# Reshaping a minibinder against yeast Ess1

A cysteine in a loop, accompanied by histidines and hydrophobic side chains, marked the site on our target, the peptidyl-prolyl cis-trans isomerase Ess1 of Saccharomyces cerevisiae. All the structures and binding effects that follow were predicted by computer, and none was measured.

The target sequence: MPSDVASRTGLPTPWTVRYSKSKKREYFFNPETKHSQWEEPEGTNKDQLHKHLRDHPVRVRCLHILIKHKDSRRPASHRSENITISKQDATDELKTLITRLDDDSKTNSFEALAKERSDCSSYKRGGDLGWFGRGEMQPSFEDAAFQLKVGEVSDIVESGSGVHVIKRVG

The starting minibinder, 84 residues long: QEPIRVKLILRDIFDPDLEKEFEAEAESPEELARIILELVRKHGLHRVKIIPEDAEGDEDRYVIFYAEPDDFDRVVEIVEELLR

Backbone model:
């Protein structure tokens, strides 16, 4: 990243963008004066700011489908007390699920496939993990999630938890 | 110099049913980071939430982060920022 972050954001220096967990929205923060506000500071280039926020979200909301395997950090789920399939078997099974996403039907929506097969407790919510920021997830998962555009589905992602496919929804 | 008192919630990254809660007291951010990372190593729970004891009523005064046992310097920075 270039060192001139303020010019990239469209915000007047030294303003930065931050996220309020309690209000679930972005706000603007001046680290020199310690002033915070909801409104875009005077002098903001709106088009550049909107492009920046679209390209560099502070937080994202994602769905995922997780298939665990014998080498997962915790090889158990609501589906099985002891998961014994190999990582390759888990990956192959996930590839099969991903091909079903090409079928525009309710039984093959991302949410439906997550409910059907995911080893994550989020299966109950169609794979919805809610909103998260950087630093909150395993690095491979975070990197994939933050590169997605809203509506986009990732390639297969490996983590200590298992193998994932991720869909960004916010 | 008053001790740091926190509630720690360690959870599986994705499964909210796999969760353990701890109370911790430390004399420094470095000591708290060591306590946290030992709990991560011992329990295999890598999503950490730190809530300072004196944060009652402040909905935004906590931090959630992913940690591996060897993340000492990063966790120290997180604790320092939370307590600032």
């Amino acid at each position: 990243m270039p060192s001139d972050v303020a010019s990239r954001t469209g915000l007047p220096t030294p303003w930065t963008v931050r996220y309020s967990k309690s209000k679930k929205r972005e706000y603007f923060f001046n680290p020199e004066t310690k002033h915070s506000q909801w409104e875009e500071p005077e002098g903001t280039n709106k088009d550049q700011l909107h492009k920046h926020l679209r390209d560099h979200p502070v937080r994202v909301r994602c769905l995922h489908i997780l298939i665990k395997h014998k080498d997962s950090r915790r090889p158990a789920s609501h589906r099985s007390e002891n998961i014994t399939i190999s990582k390759q078997d888990a990956t192959d099974e996930l590839k099969t699920l991903i091909t079903r996403l090409d079928d525009d039907s309710k039984t093959n929506s991302f949410e439906a496939l997550a409910k059907e097969r995911s080893d994550c407790s989020s299966y109950k919510r169609g794979g919805d993990l809610g909103w998260f920021g950087r630093g909150e997830m395993q690095p491979s998962f975070e990197d994939a999630a933050f590169q997605l555009k809203v509506g986009e589905v990732s390639d297969i992602v490996e983590s200590g938890s298992g193998v994932h496919v991720i869909k960004r929804v916010g | 110099q008053e001790p740091i008192r926190v509630k720690l919630i360690l959870r599986d990254i994705f499964d909210p049913d796999l969760e353990k809660e701890f109370e911790a007291e430390a004399e420094s951010p470095e000591e708290l980071a060591r306590i946290i990372l030992e709990l991560v190593r011992k329990h295999g729970l890598h999503r950490v939430k730190i809530i300072p004891e004196d944060a009652e009523g402040d909905e935004d005064r906590y931090v959630i982060f992913y940690a591996e046992p060897d993340d000492f310097d990063r966790v120290v920075e997180i604790v320092e920022e939370l307590l600032r």

At the start, binder Phe14 reached from a loop into a pocket formed by that cysteine, Cys120, and the target's His64, Leu129, Met137, Phe141, Ser161 and His164. Binder Tyr66, on the fourth strand, made a backbone hydrogen bond with target Gly135 and lay along the stretch from Glu136 to Pro139. Elsewhere, binder Asp60 and Tyr62 held the target loop carrying Lys21 and Ser22.

Each mutant was made from the best design so far, the reference, and compared with it.

## 1. F65L+Y66L

F65L+Y66L was a far poorer predicted binder than the starting design. On the binder's fourth strand, Leu66 kept the backbone bond to target Gly135 but lost the tyrosine's packing against Met137 and Pro139. The smaller side chain may have covered this surface less well, although the neighboring substitution could also have contributed.

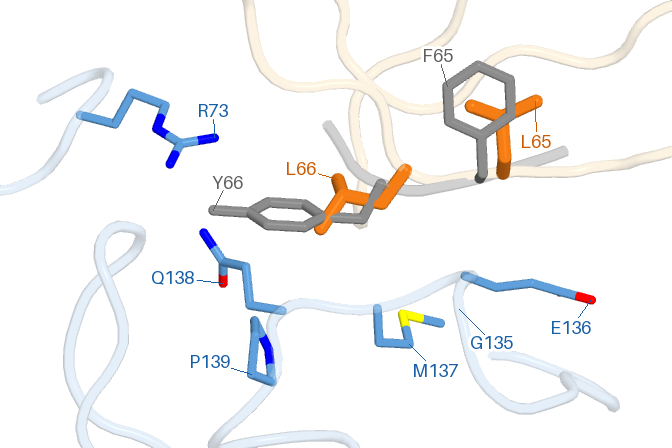
F65L+Y66L beside target Arg73 and Gly135 to Pro139, with old side chains in gray, new ones in orange and target residues in blue. Throughout, dashed lines are the polar contacts of just the one model drawn; the description keeps to bonds found in a majority of the models.

## 2. V40I

V40I left predicted binding about the same. Neither valine nor the slightly larger isoleucine made steady contact with the target from the binder's first helix, which probably explained the indifference. The starting design remained the reference.

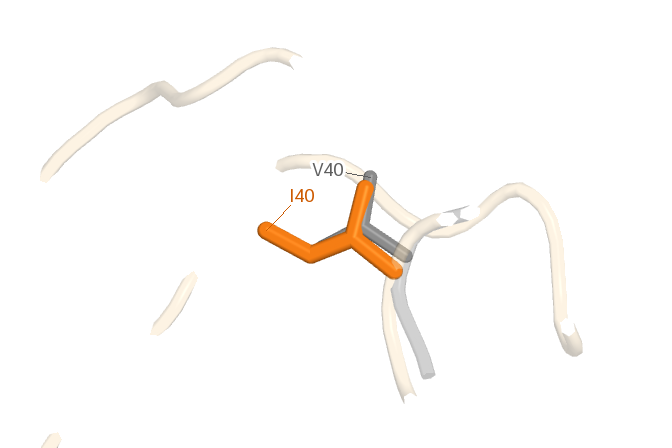
V40I, with no target residue near enough to be drawn.

## 3. R11E+Y62T

R11E+Y62T was a better predicted binder and became the reference. In its loop, binder Thr62 kept the backbone hydrogen bond to target Lys21 while giving up the tyrosine's packing. Position 11, on the first strand, had no steady target contact with either charge.

The gains appeared elsewhere: binder Phe14 added packing against target Leu66 and a backbone bond with Ser121, and binder Ile13 met target Met137. The pocket-binding loop may have settled more favorably, but neither substitution could be credited alone.

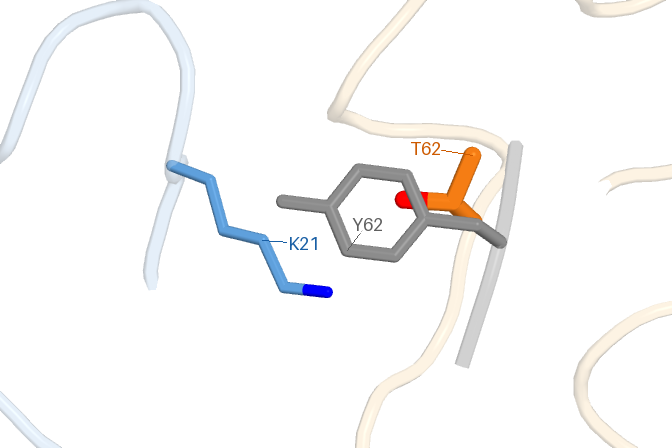
Y62T beside target Lys21.

## 4. T62S

With T62S, the design was neither a better nor a poorer predicted binder, and Thr62 stayed. Serine made the same bond to target Lys21 as threonine and tyrosine had. Because that bond used the binder's backbone, threonine's methyl group was apparently dispensable.

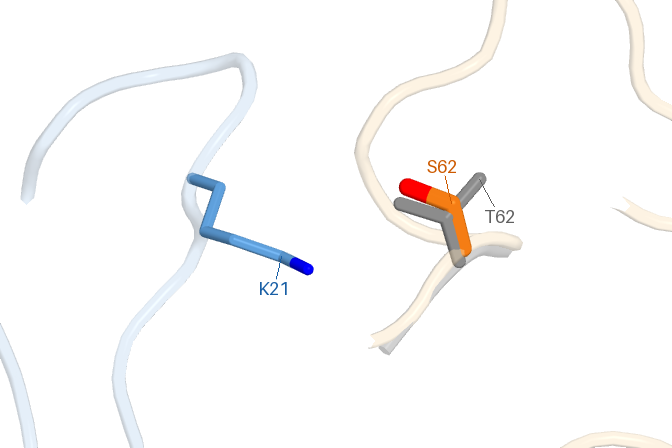
T62S next to target Lys21.

## 5. E81W

E81W gave a poorer predicted binder. Glu81, on the binder's second helix, had just grazed target Arg18, and tryptophan found no steady contact. Binder Tyr66 also lost contacts with target Arg73 and Glu136. Removing a negative charge near an arginine may have cost some attraction, though so faint a contact was an incomplete explanation.

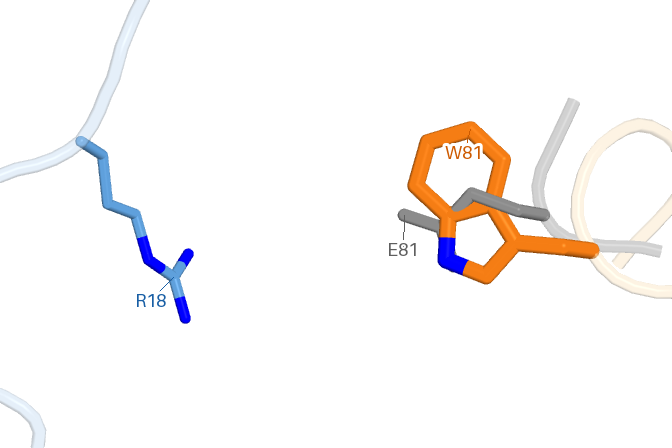
E81W near target Arg18.

## 6. I13H+R47W

The mutant I13H+R47W was a poorer predicted binder. In the binder's loop, His13 kept contact with target Met137 but lost Gln138. Trp47, on the third strand, packed against Gln138 and bonded to the backbone of Glu136, where arginine had only brushed the target. Meanwhile, binder Phe14 lost contact with target Phe141, so the new contacts may have come at the pocket's expense.

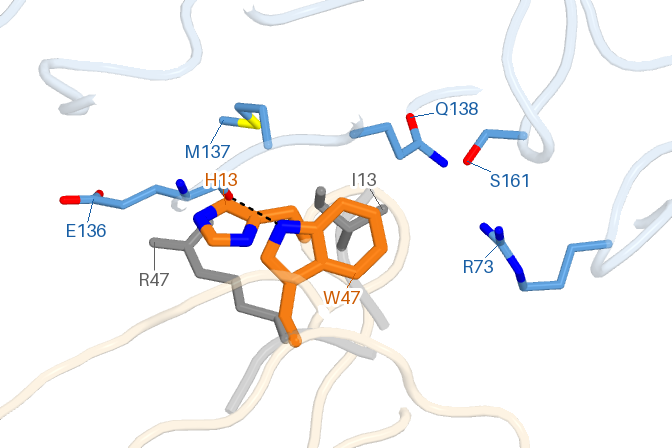
I13H+R47W with target Glu136, Met137 and Gln138.

## 7. P16E

P16E made a slightly better predicted binder and was carried forward. Proline in this binder loop had scarcely reached target Ser121. Glutamate packed against that serine, bonded to it through the backbone, and formed salt bridges with Lys124 and Arg125 on a target helix. An acid suits such a basic patch, and replacing proline also frees a backbone NH, so either feature could have helped.

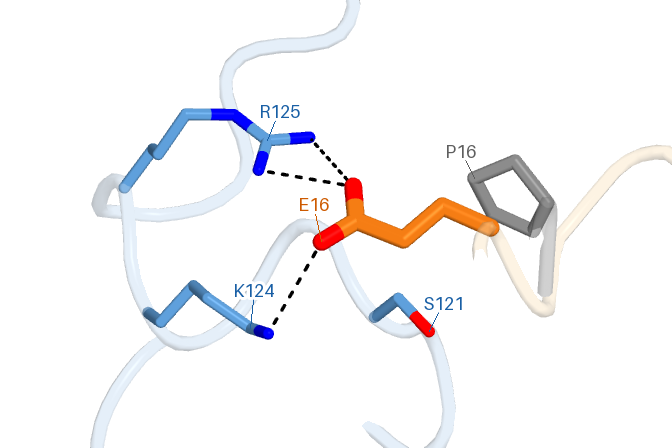
P16E facing target Ser121, Lys124 and Arg125.

## 8. R47Y+V63W

Against the new reference, R47Y+V63W was a poorer predicted binder. Binder Arg47 had formed a salt bridge with target Glu136, which tyrosine exchanged for packing on Met137 and a hydrogen bond to Gln138. On the fourth strand, Trp63 only skimmed target Lys21, as valine had. The lost charge pair was a plausible cause, as was the added bulk.

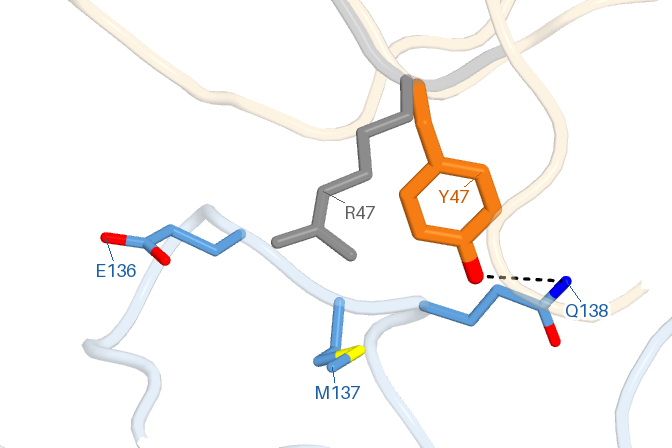
R47Y alongside target Glu136, Met137 and Gln138.

## 9. E16D+K49E

E16D+K49E was a comparable predicted binder and was not kept. The shorter Asp16 retained the contacts with target Ser121 and Arg125 but lost Lys124. Position 49, on the binder's third strand, made no steady target contact before or after. An acid at position 16 seemed to serve without reaching both basic residues.

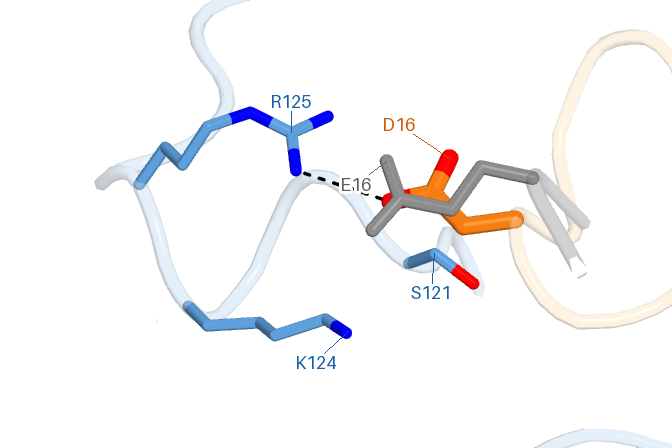
E16D with target Ser121, Lys124 and Arg125.

## 10. E59S+D60Y+Y66S

E59S+D60Y+Y66S produced a far poorer predicted binder. Binder Asp60 had hydrogen-bonded to target Ser20, Ser22 and the backbone of Lys21. Tyrosine abandoned that network for target Tyr27, Ser36 and Trp38, although binder Ser59 gained a backbone bond to Ser22.

Binder Ser66 still held target Gly135 and Met137 but lost Arg73, Glu136, Gln138 and Pro139. With two contact regions disrupted together, the cost could not be divided between them.

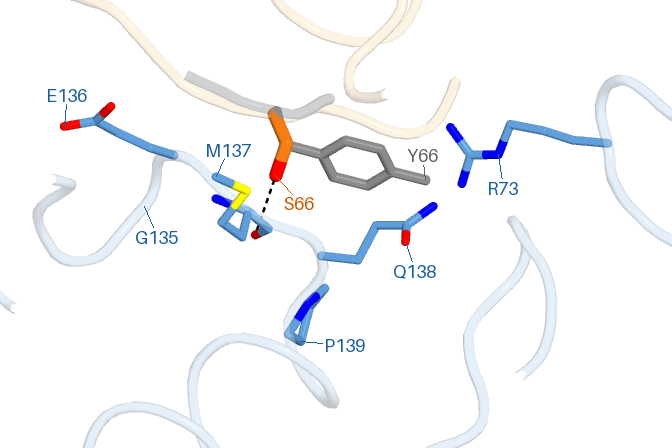
Y66S opposite target Arg73 and Gly135 to Pro139.

## 11. D15Q

D15Q made little difference to predicted binding, so Asp15 remained. In the binder's loop, glutamine hydrogen-bonded to target Ser121 and the backbone of Asp119, where aspartate had only grazed Ser121. However, binder Phe14 lost a bond to Ser121, and binder Glu16 lost its bridge to target Lys124. Gains and losses may have canceled.

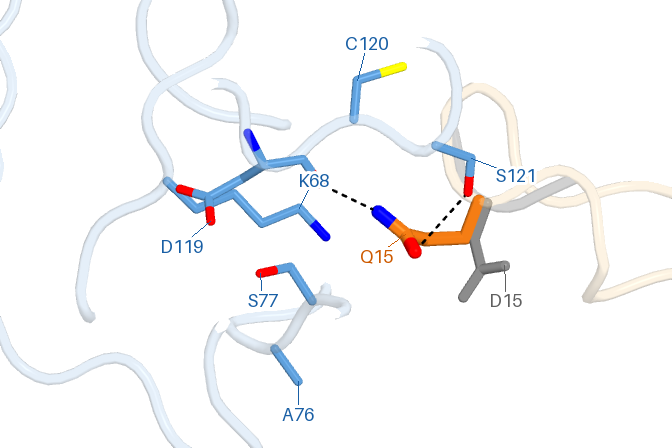
D15Q among target Lys68, Asp119, Cys120 and Ser121.

## 12. H43W+R74Q

H43W+R74Q was a much poorer predicted binder. Both substitutions lay in binder helices at the margins of the interface: Trp43 brushed the target's Arg74, while replacing the binder's own Arg74 removed a faint contact with target Gly135. These local changes hardly explained so large a drop. Binder Asp60 lost bonds to target Lys21 and Ser22, suggesting an indirect effect on how the binder sat.

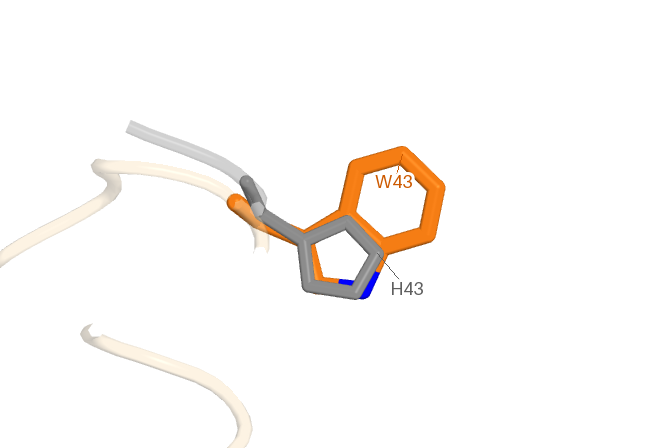
H43W, with no target residue close enough to show.

## 13. F65T+Y66H+E81K

F65T+Y66H+E81K came out about level with the reference as a predicted binder and was set aside. Binder His66 kept the bond to target Gly135 and the packing on Met137 and Gln138, while Thr65 added a bond to the Gly135 backbone.

Binder Lys81 replaced what was now a salt bridge to target Arg18 with a like charge. Either that pairing mattered little, or gains such as a bridge from binder Asp15 to target Lys68 compensated.

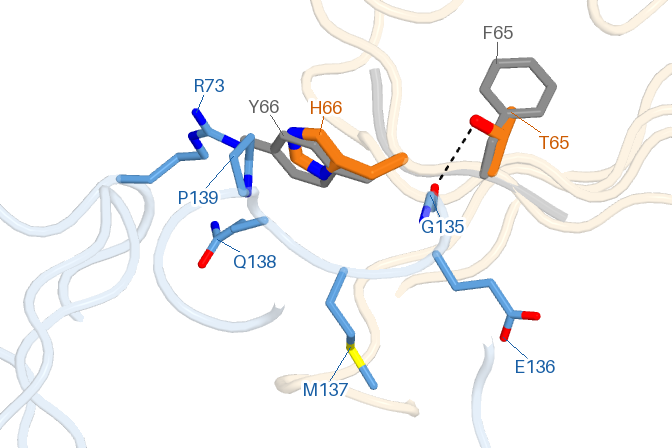
F65T+Y66H against target Arg73 and Gly135 to Pro139.

## 14. I13A+E16P

I13A+E16P yielded a poorer predicted binder. Restoring proline removed the salt bridges to target Lys124 and Arg125 and the backbone bond to Ser121. That agreed with the earlier benefit of glutamate, although binder Ala13, which touched target Gln138 instead of Met137, may have shared the cost.

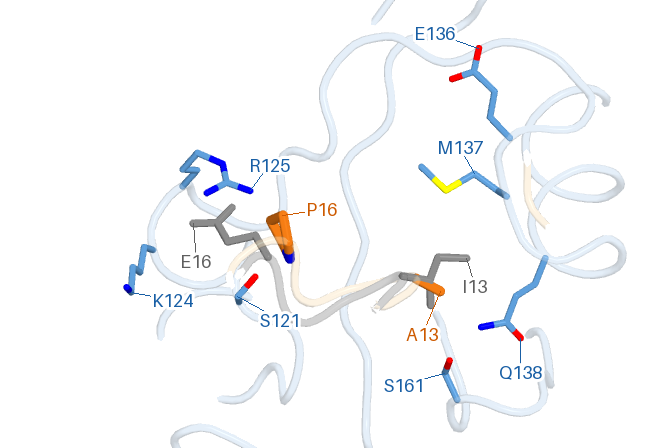
I13A+E16P with target Ser121, Lys124, Arg125, Met137 and Gln138.

## 15. I13L+Y66N+R74Y

After I13L+Y66N+R74Y, predicted binding was essentially unchanged, and the reference stood. Binder Leu13 traded target Met137 for Gln138, and binder Tyr74 merely grazed target Gly135, as arginine had. Asn66, like histidine before it, preserved the Gly135 bond and packing on both Met137 and Gln138. In this combination, position 66 apparently needed no aromatic ring.

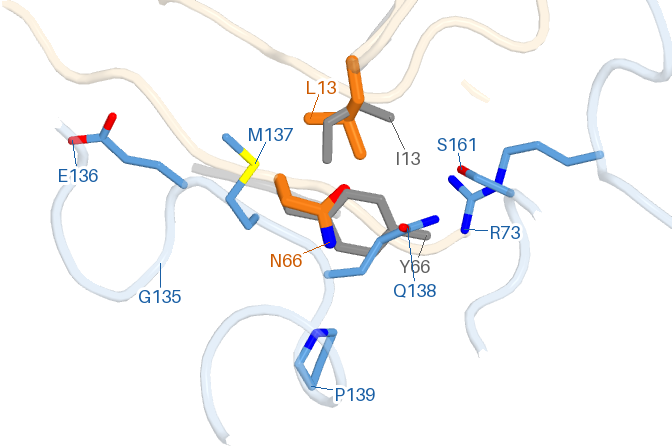
I13L+Y66N near target Arg73, Gly135 to Pro139 and Ser161.

## 16. I13P+E19K+K49E

I13P+E19K+K49E was a slightly better predicted binder and took over as the reference. Pro13 gave up the contact with target Met137, and the strand positions 19 and 49 had no steady target contacts before or after. Binder Asp15 gained a salt bridge to target Lys68, but that bridge had also appeared in poorer mutants. Proline might have stiffened the loop beside Phe14, though the contacts left the cause unresolved.

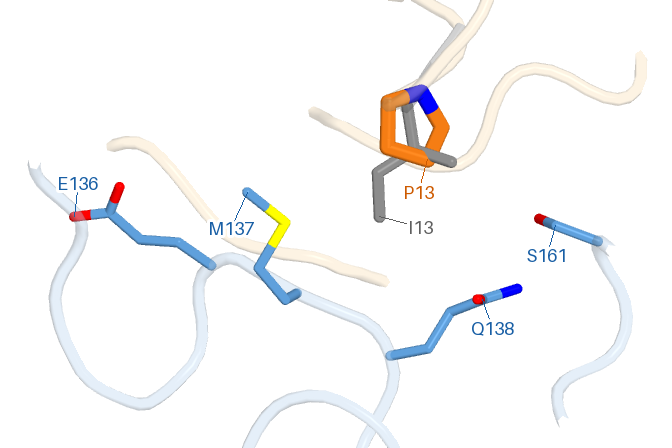
I13P with target Glu136, Met137, Gln138 and Ser161.

## 17. Y66V+E68F

Y66V+E68F proved a poorer predicted binder. Binder Val66 lost all of the tyrosine's steady contacts, including the backbone bond with target Gly135, and loop position 68 offered none as either glutamate or phenylalanine. Binder Asp60 also lost bonds to target Ser20 and Lys21, suggesting that the pair had shifted the binder's placement.

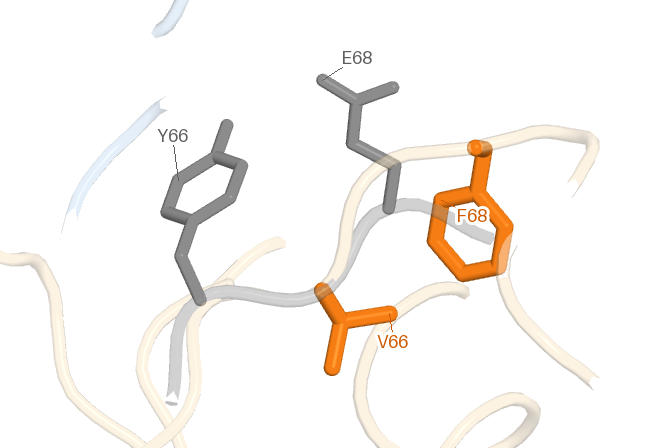
Y66V+E68F, with the old binder laid onto the new pose and no target residue near enough to be drawn.

## What Ess1 asked of a binder

The best design was mutant 16, a far better predicted binder than the start, with a confidently modelled interface. It carried R11E+I13P+P16E+E19K+K49E+Y62T.

Its sequence: QEPIRVKLILEDPFDEDLKKEFEAEAESPEELARIILELVRKHGLHRVEIIPEDAEGDEDRTVIFYAEPDDFDRVVEIVEELLR

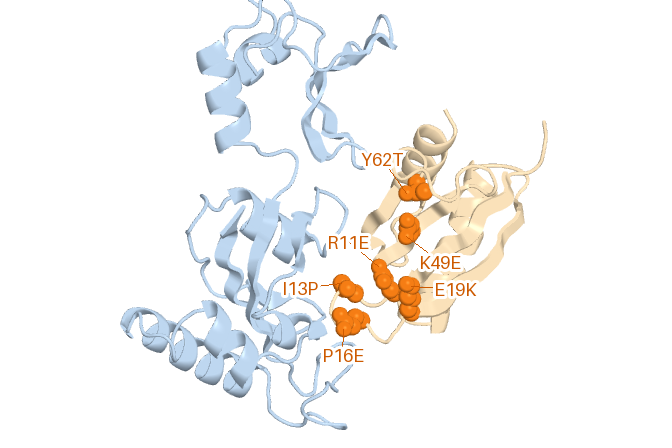
The final complex, with the target in pale blue, the binder in pale orange and side chains that differ from the start as orange spheres.

The predictions favored a loop that placed binder Phe14 in the pocket around target Cys120 and bonded its backbone to Ser121. Phe14 was never substituted, so the case for an aromatic there rested on its contacts. Nearby, an acid at binder position 16, facing target Lys124 and Arg125, was modestly preferred to proline.

At binder position 66, the predictions favored keeping the backbone bond to target Gly135 together with packing on both Met137 and Gln138. Tyrosine, histidine and asparagine achieved this. Leucine, serine and valine did not, and each appeared, with other substitutions, in a poorer predicted binder.

The target loop from Ser20 to Ser22 seemed to suit a small hydrogen-bond acceptor such as binder Asp60, which lost bonding to Ser22 in all the largest predicted setbacks. Threonine or serine served at binder position 62. Binder Arg47 and Glu81 supplied opposite charges to target Glu136 and Arg18, with less certain value.

Above all, the predictions favored preserving these contacts and avoiding extra bulk around them: every mutant that introduced a tryptophan was a poorer predicted binder, even when it made new contacts.